The binder covered a mostly helical surface on an RNA recognition motif (RRM) of human heterogeneous nuclear ribonucleoprotein L. One target helix ran through the middle of this site, offering leucines, a glycine, a phenylalanine and a glutamate. A polar patch lay at one end, and the target's N-terminal loop ran alongside.

Target sequence: RIQHPSNVLHFFNAPLEVTEENFFEICDELGVKRPSSVKVFSGKSERSSSGLLEWESKSDALETLGFLNHYQMKNPNGPYPYTLKLCFS

The design was a 92-residue minibinder that met this surface with its first two helices.

Starting sequence: SEELRDRIELSSMLALLLADYVRNHDELTDEEVRDYGLIGQRLVRYFNAKIERAAPGASGEDRRLMRELRRVLARIGRIAREFLRIYAARQQ

Computed backbone of the complex, before any changes:
């Protein structure tokens, strides 16, 4: 199923304490642009976080989706990483 | 593995989207045409290298999934090269 491309990605299943800097580090590692905006939704889950990442262009968002989807984020409170999930918002 | 299946699904969606974009390239700026071509090439190189590193020791099922993913990546690569051909033509 084809999603409608957007400047904005919805992220899911990130660590509860995820920060903008965590996303910047991953983007730098993978050679994609850092998001211009990071919004972490509060109070939606006790186990993981979700939110929005925004870029200035659809191509930047598409690049990030392609590289970062399923990135294994470190779990500060346990041995198993969080598998980051992304989709167009 | 679930990771490989999800990567195949995502990559297949990207191939369809990029194929649609390249067919309608008249609606894209020169910068967009260039960017989609370069993005596609980088994705293909990155994930082919990742498969190559993971292939030793992979299960038979995962090796089959890796072959399928390589086929999807090849499709993206062909589309990416077409974007870059169009970009080059626009610069003349």
């Amino acid at each position: 199923r084809i999603q409608h491309p957007s400047n904005v990605l919805h992220f899911f299943n990130a660590p509860l304490e995820v920060t903008e800097e965590n996303f910047f580090e991953i983007c730098d590692e993978l050679g994609v642009k850092r998001p211009s905006s990071v919004k972490v939704f509060s109070g939606k889950s006790e186990r993981s976080s979700s939110g929005l990442l925004e870029w200035e262009s659809k191509s930047d968002a598409l690049e990030t989706l392609g590289f970062l989807n399923h990135y294994q984020m470190k779990n500060p409170n346990g041995p198993y990483p969080y598998t980051l999930k992304l989709c167009f918002s | 593995s679930e990771e490989l299946r999800d990567r195949i699904e995502l990559s297949s969606m990207l191939a369809l989207l990029l194929a649609d974009y390249v067919r309608n390239h008249d609606e894209l700026t020169d910068e967009e045409v260039r960017d989609y071509g370069l993005i596609g090439q980088r994705l293909v190189r990155y994930f082919n290298a990742k498969i190559e590193r993971a292939a030793p020791g992979a299960s038979g099922e995962d090796r089959r999934l890796m072959r399928e993913l390589r086929r999807v990546l090849a499709r993206i690569g062909r589309i990416a090269r077409e974007f870059l051909r169009i970009y080059a033509a626009r610069q003349q």

All structures and outcomes here were computed, and none was checked by experiment. Each mutant was compared with the parent sequence, meaning the best design up to that point. Residues belong to the binder unless marked as the target's.

## Mutant 1: positions 6, 18 and 39

D6→Q, L18→Y and I39→H together brought a large predicted loss. Q6 gave up the hydrogen bond to target H70, while Y18 settled against target L62 and H39 added hydrogen bonds to target S59 and E63. Nearby, L14 and L17 lost hydrophobic contacts, suggesting that the larger side chains disturbed the fit.

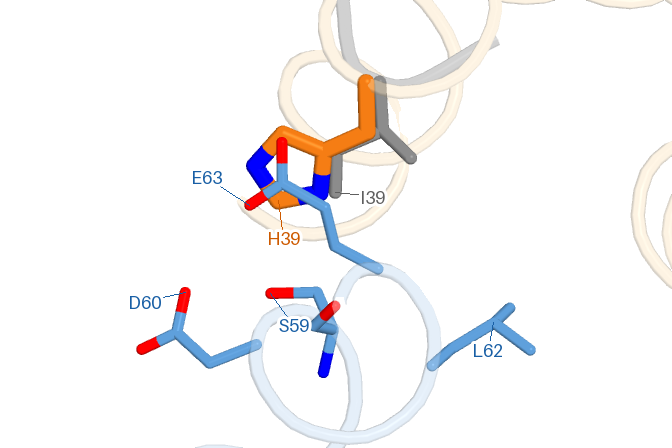
I39→H beside target S59, L62 and E63, with the old side chain gray, the new one orange and target residues blue. Dashes in these pictures mark polar contacts in a single prediction; only those that persist from model to model count as bonds in the text.

## Mutant 2: position 46

Y46→I alone caused a large predicted loss. On helix 2, the tyrosine had spanned target L30 and F67, whereas isoleucine reached only F67. A short, branched side chain probably could not cover this hydrophobic patch as a ring did.

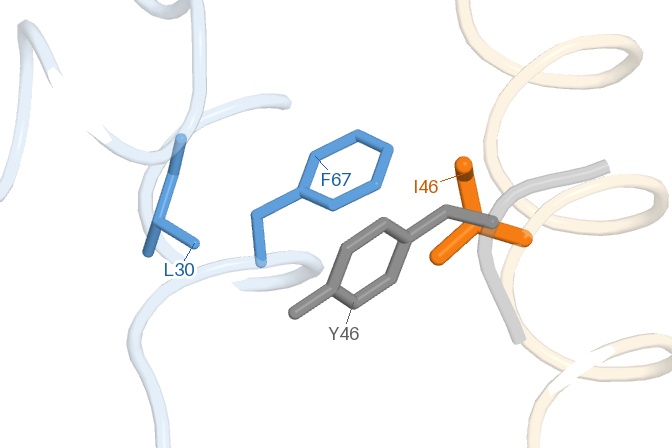
Y46→I beside target L30 and F67.

## Mutant 3: positions 10, 32 and 46

L10→T, E32→L and Y46→F gave a predicted gain, and all three were carried forward. Where L10 had only packed, threonine's hydroxyl allowed hydrogen bonding in the polar patch at target N69 and H70. L32 found a new contact with target K58, and F46 still spanned target L30 and F67 without a hydroxyl. No single mutation could be credited.

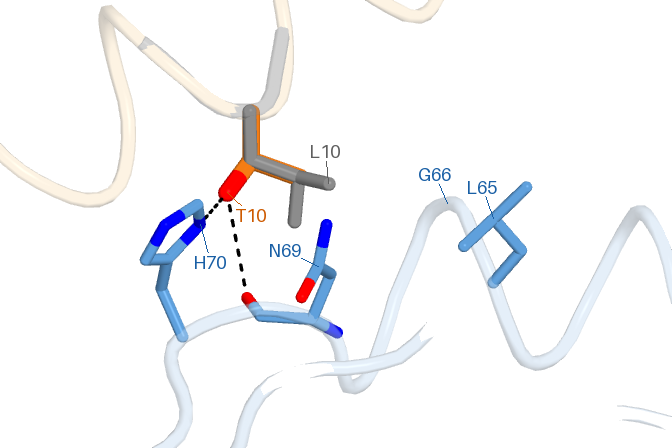
L10→T near target N69 and H70, with the old binder overlaid on the new pose.

## Mutant 4: positions 6, 17 and 42

A large predicted loss followed D6→R, L17→F and R42→M. In the parent sequence, R42 formed a salt bridge with target E63 and hydrogen bonds to the backbone of target L30 and G31, which methionine's side chain cannot do. The mutant could not be placed reliably on the target, so the cause remained uncertain.

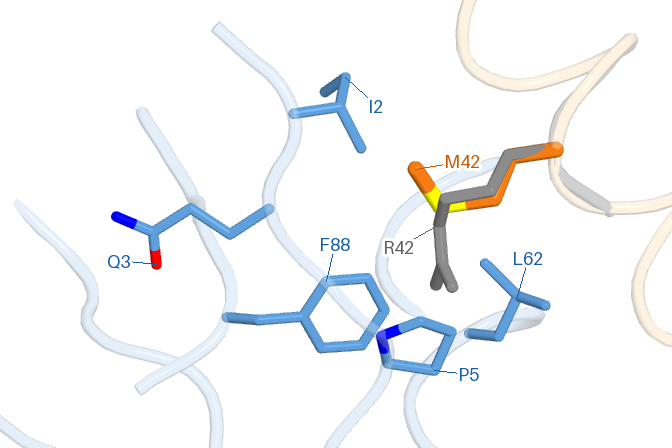
R42→M, with the old binder overlaid on the new pose and target I2, Q3, P5, L62 and F88 drawn.

## Mutant 5: positions 36, 42 and 43

Y36→M, R42→N and L43→V produced a slight predicted loss. M36 stayed on target L62. N42 replaced the salt bridge to target E63 with a hydrogen bond and lost arginine's backbone contacts, while V43 no longer reached target G66. Shorter side chains may have loosened helix 2's hold.

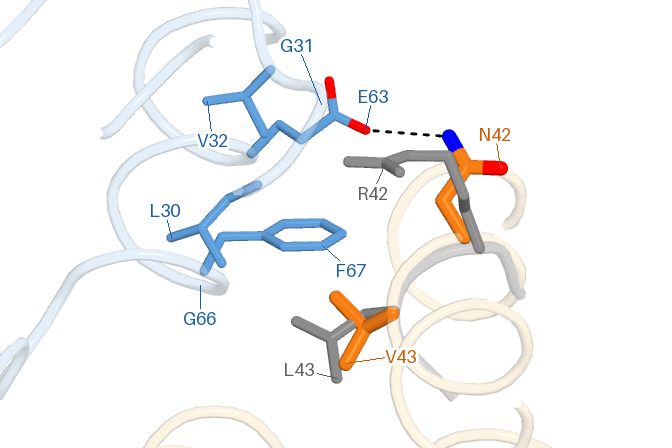
R42→N and L43→V among target L30, G31, E63, G66 and F67.

## Mutant 6: position 20

D20→W yielded a predicted gain and entered the parent sequence. From helix 1, aspartate had touched only target I2, but tryptophan lay against both I2 and H4 of the target. Its broad ring probably covered the N-terminal loop better than a small, charged group.

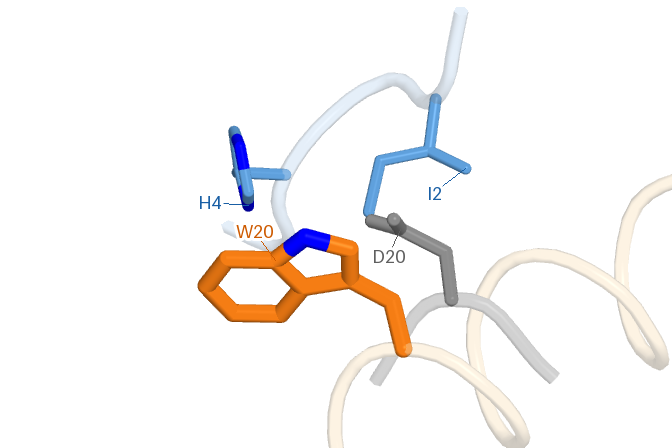
D20→W beside target I2 and H4.

## Mutant 7: position 36

With Y36→I, the result was a predicted loss. Both side chains rested on target L62, so the local contacts did not explain it. An aromatic ring may simply have filled the space better.

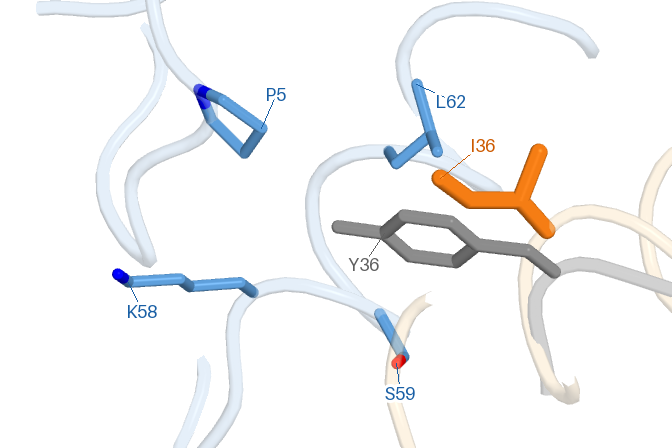
Y36→I among target P5, K58, S59 and L62.

## Mutant 8: positions 20, 21 and 42

W20→N, Y21→L and R42→N left the prediction about level. Both asparagines only grazed the target, and L21 kept target P5 but lost the hydrogen bond to target H4. The contacts did not reveal why giving up so much, including R42's salt bridge, cost so little.

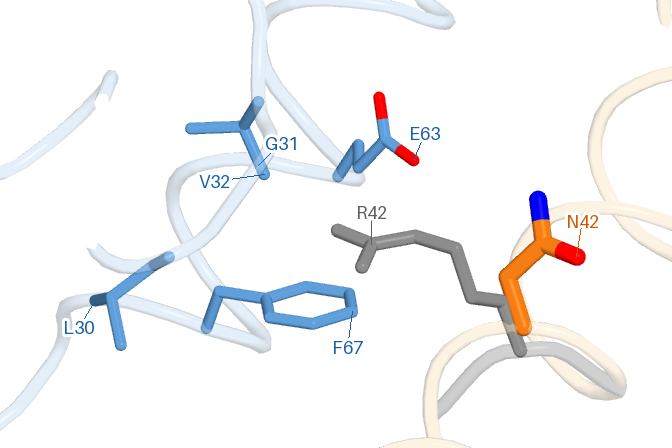
R42→N near target L30, G31, E63 and F67.

## Mutant 9: positions 10, 16 and 21

Combining T10→I, L16→M and Y21→H led to a predicted loss. I10 touched target N69 and H70 without threonine's hydrogen bonds, and H21 lacked tyrosine's bond to target H4. M16, like leucine, stayed peripheral. The missing polar contacts were a plausible cause.

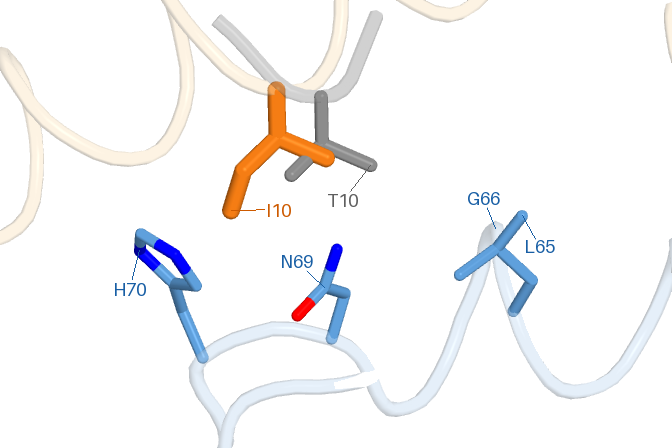
T10→I beside target G66, N69 and H70.

## Mutant 10: positions 6, 12 and 17

D6→R, S12→R and L17→F came out as a predicted loss. R6 reached target T83 but dropped the backbone hydrogen bond with target H70, and R12 made no lasting contact. F17 added target F88, although W20 and Y21 both let go of target H4.

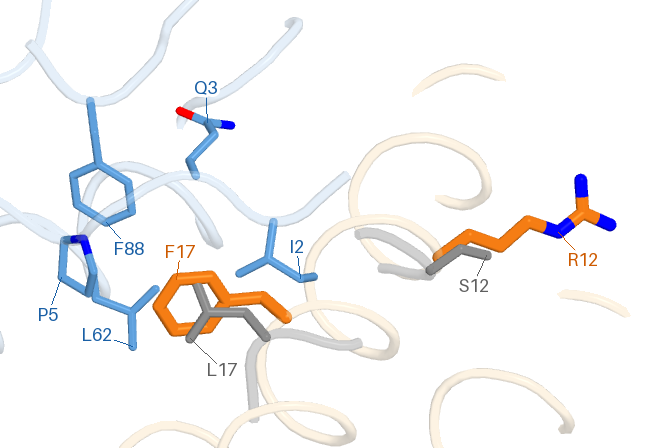
L17→F and S12→R, with target I2, P5, L62 and F88.

## Mutant 11: position 6

On its own, D6→R gave a predicted loss. Arginine stretched across target H70, Q72 and T83, but the backbone hydrogen bond with target H70 again disappeared, and T10's contacts shifted. Its bulk or positive charge may have unsettled this end of helix 1.

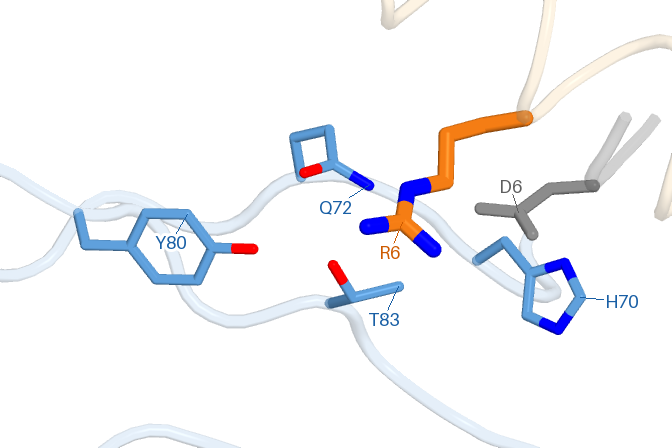
D6→R among target H70, Q72, Y80 and T83.

## Mutant 12: positions 20, 36 and 43

W20→A, Y36→F and L43→Y made a slight predicted gain, and this mutant became the parent sequence. F36 touched target P5 as well as L62, a nonpolar pair suited to phenylalanine. Y43 kept leucine's contacts with target G66 and F67, while A20 retained only target I2. The helix 2 mutations may have offset the missing tryptophan.

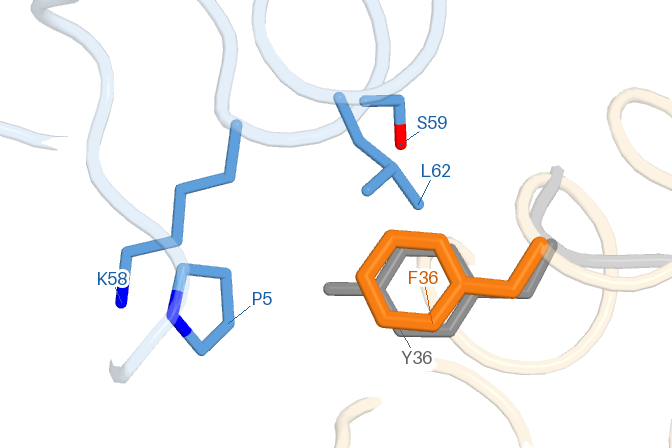
Y36→F among target P5, K58, S59 and L62.

## Mutant 13: positions 3, 17 and 43

The prediction hardly moved with E3→N, L17→W and Y43→I. Where leucine had made glancing contacts, W17 pressed against target I2, Q3, L65 and F88 and bonded to the backbone of target R1. Positions 3 and 43 kept their partners. M13 and L14 lost packing, perhaps cancelling any benefit.

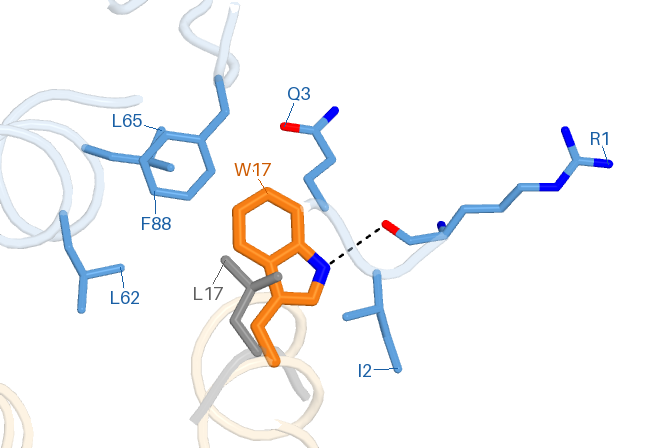
L17→W among target R1, I2, Q3, L65 and F88.

## Mutant 14: position 47

F47→M was predicted to be about neutral. Phenylalanine had touched target F67, and methionine made no stable contact. That interaction seemed dispensable, possibly because R42, Y43 and F46 already surrounded the same ring.

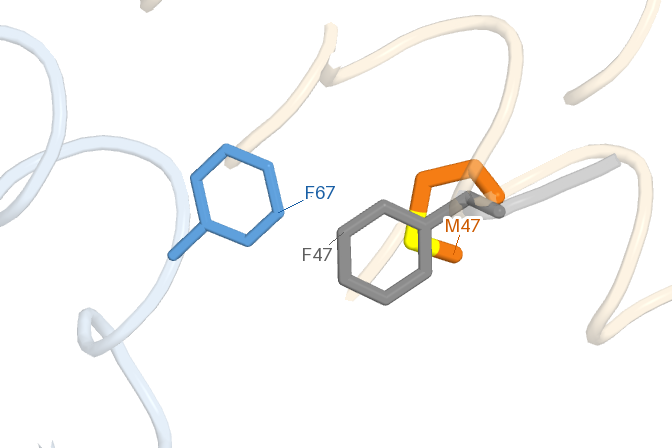
F47→M beside target F67.

## Mutant 15: position 16

L16→R made no appreciable difference to the prediction. Arginine leaned on target I2, which leucine had only brushed. This edge position probably left room for the charge to stay in water.

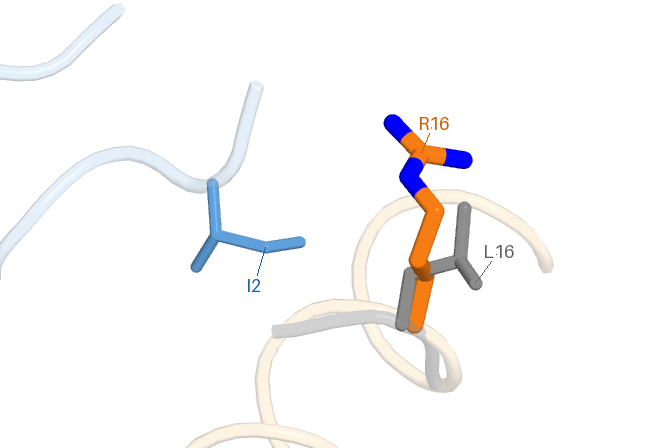
L16→R beside target I2.

## Mutant 16: positions 18, 36 and 43

L18→Y, F36→Y and Y43→I resulted in a large predicted loss. Y18 moved onto target L62, Y36 lost target P5, and I43 held the existing contacts. Y36 and I43 had each been tolerated elsewhere, so crowding by Y18, also present in mutant 1, was the likeliest explanation.

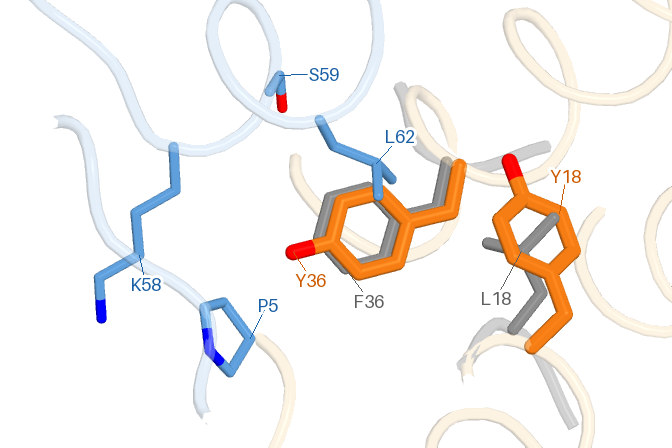
F36→Y and L18→Y near target P5, K58, S59 and L62.

## Mutant 17: positions 10, 39 and 42

After T10→Q, I39→K and R42→H, predicted binding was essentially unchanged. Q10 preserved hydrogen bonds to target N69 and H70. H42 only hydrogen-bonded to target E63, but K39 formed salt bridges with target D60 and E63, possibly taking over arginine's charge pairing.

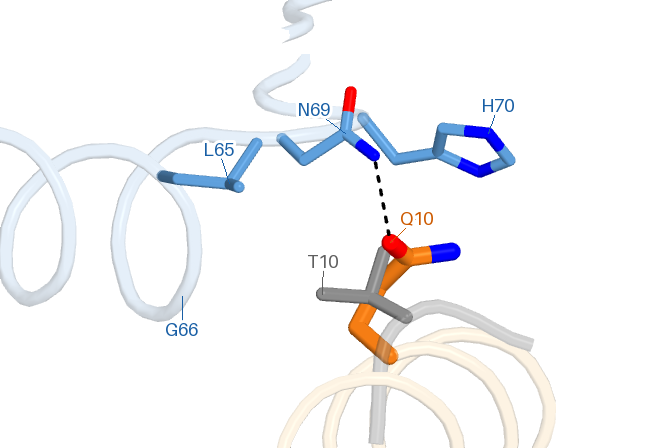
T10→Q beside target L65, G66, N69 and H70.

## Mutant 18: position 10

T10→Q by itself registered a predicted loss. Glutamine bonded to the backbone of target H70 but lost threonine's contacts with target G66 and N69, and D6 and R7 lost hydrogen bonds too. The longer side chain apparently fitted less well, which the accompanying mutations in mutant 17 may have masked.

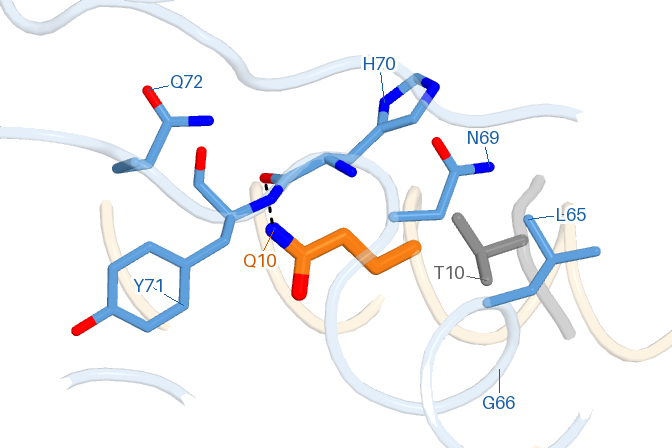
T10→Q among target G66, N69, H70 and Q72.

## Mutant 19: positions 6, 45 and 63

D6→G, R45→E and R63→K amounted to a predicted tie. G6 nearly lost touch with target H70, but E9 gained a hydrogen bond there, perhaps compensating. Position 45 on helix 2 and position 63 on helix 3 had no consistent target contact before or after.

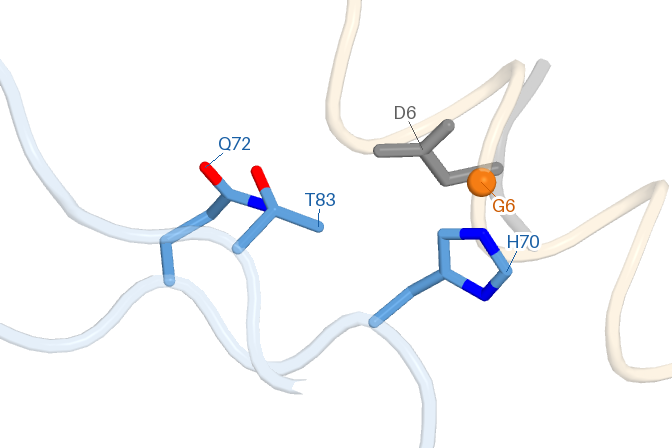
D6→G near target H70, Q72 and T83.

## What the target wants from a binder

Mutant 12 was the best design overall, a large predicted gain over the start with a confidently modelled interface. It carried L10→T, D20→A, E32→L, Y36→F, L43→Y and Y46→F.

Final sequence: SEELRDRIETSSMLALLLAAYVRNHDELTDELVRDFGLIGQRYVRFFNAKIERAAPGASGEDRRLMRELRRVLARIGRIAREFLRIYAARQQ

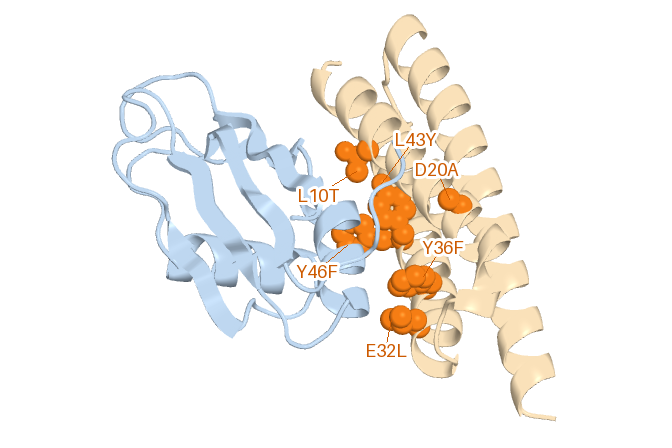
The final complex, with the target pale blue, the binder pale orange and side chains that differ from the start as orange spheres.

The predictions favored aromatic rings on helix 2, at position 46 against target L30 and F67 and at position 36 against target P5 and L62. On helix 1, they favored a small, polar threonine at position 10, bonding to target N69 and H70. Tryptophan beat aspartate at position 20 beside the target's N-terminal loop, although alanine served in the best combination.

Position 43 accepted several largely hydrophobic side chains over target G66 and F67. R42 paired with target E63 but was replaceable in some combinations, and positions 16 and 47 each tolerated a substitution.

The predictions argued against isoleucine at 36 or 46, arginine at 6 and glutamine alone at 10. Tyrosine at 18 also looked worth avoiding, though it was never tested by itself.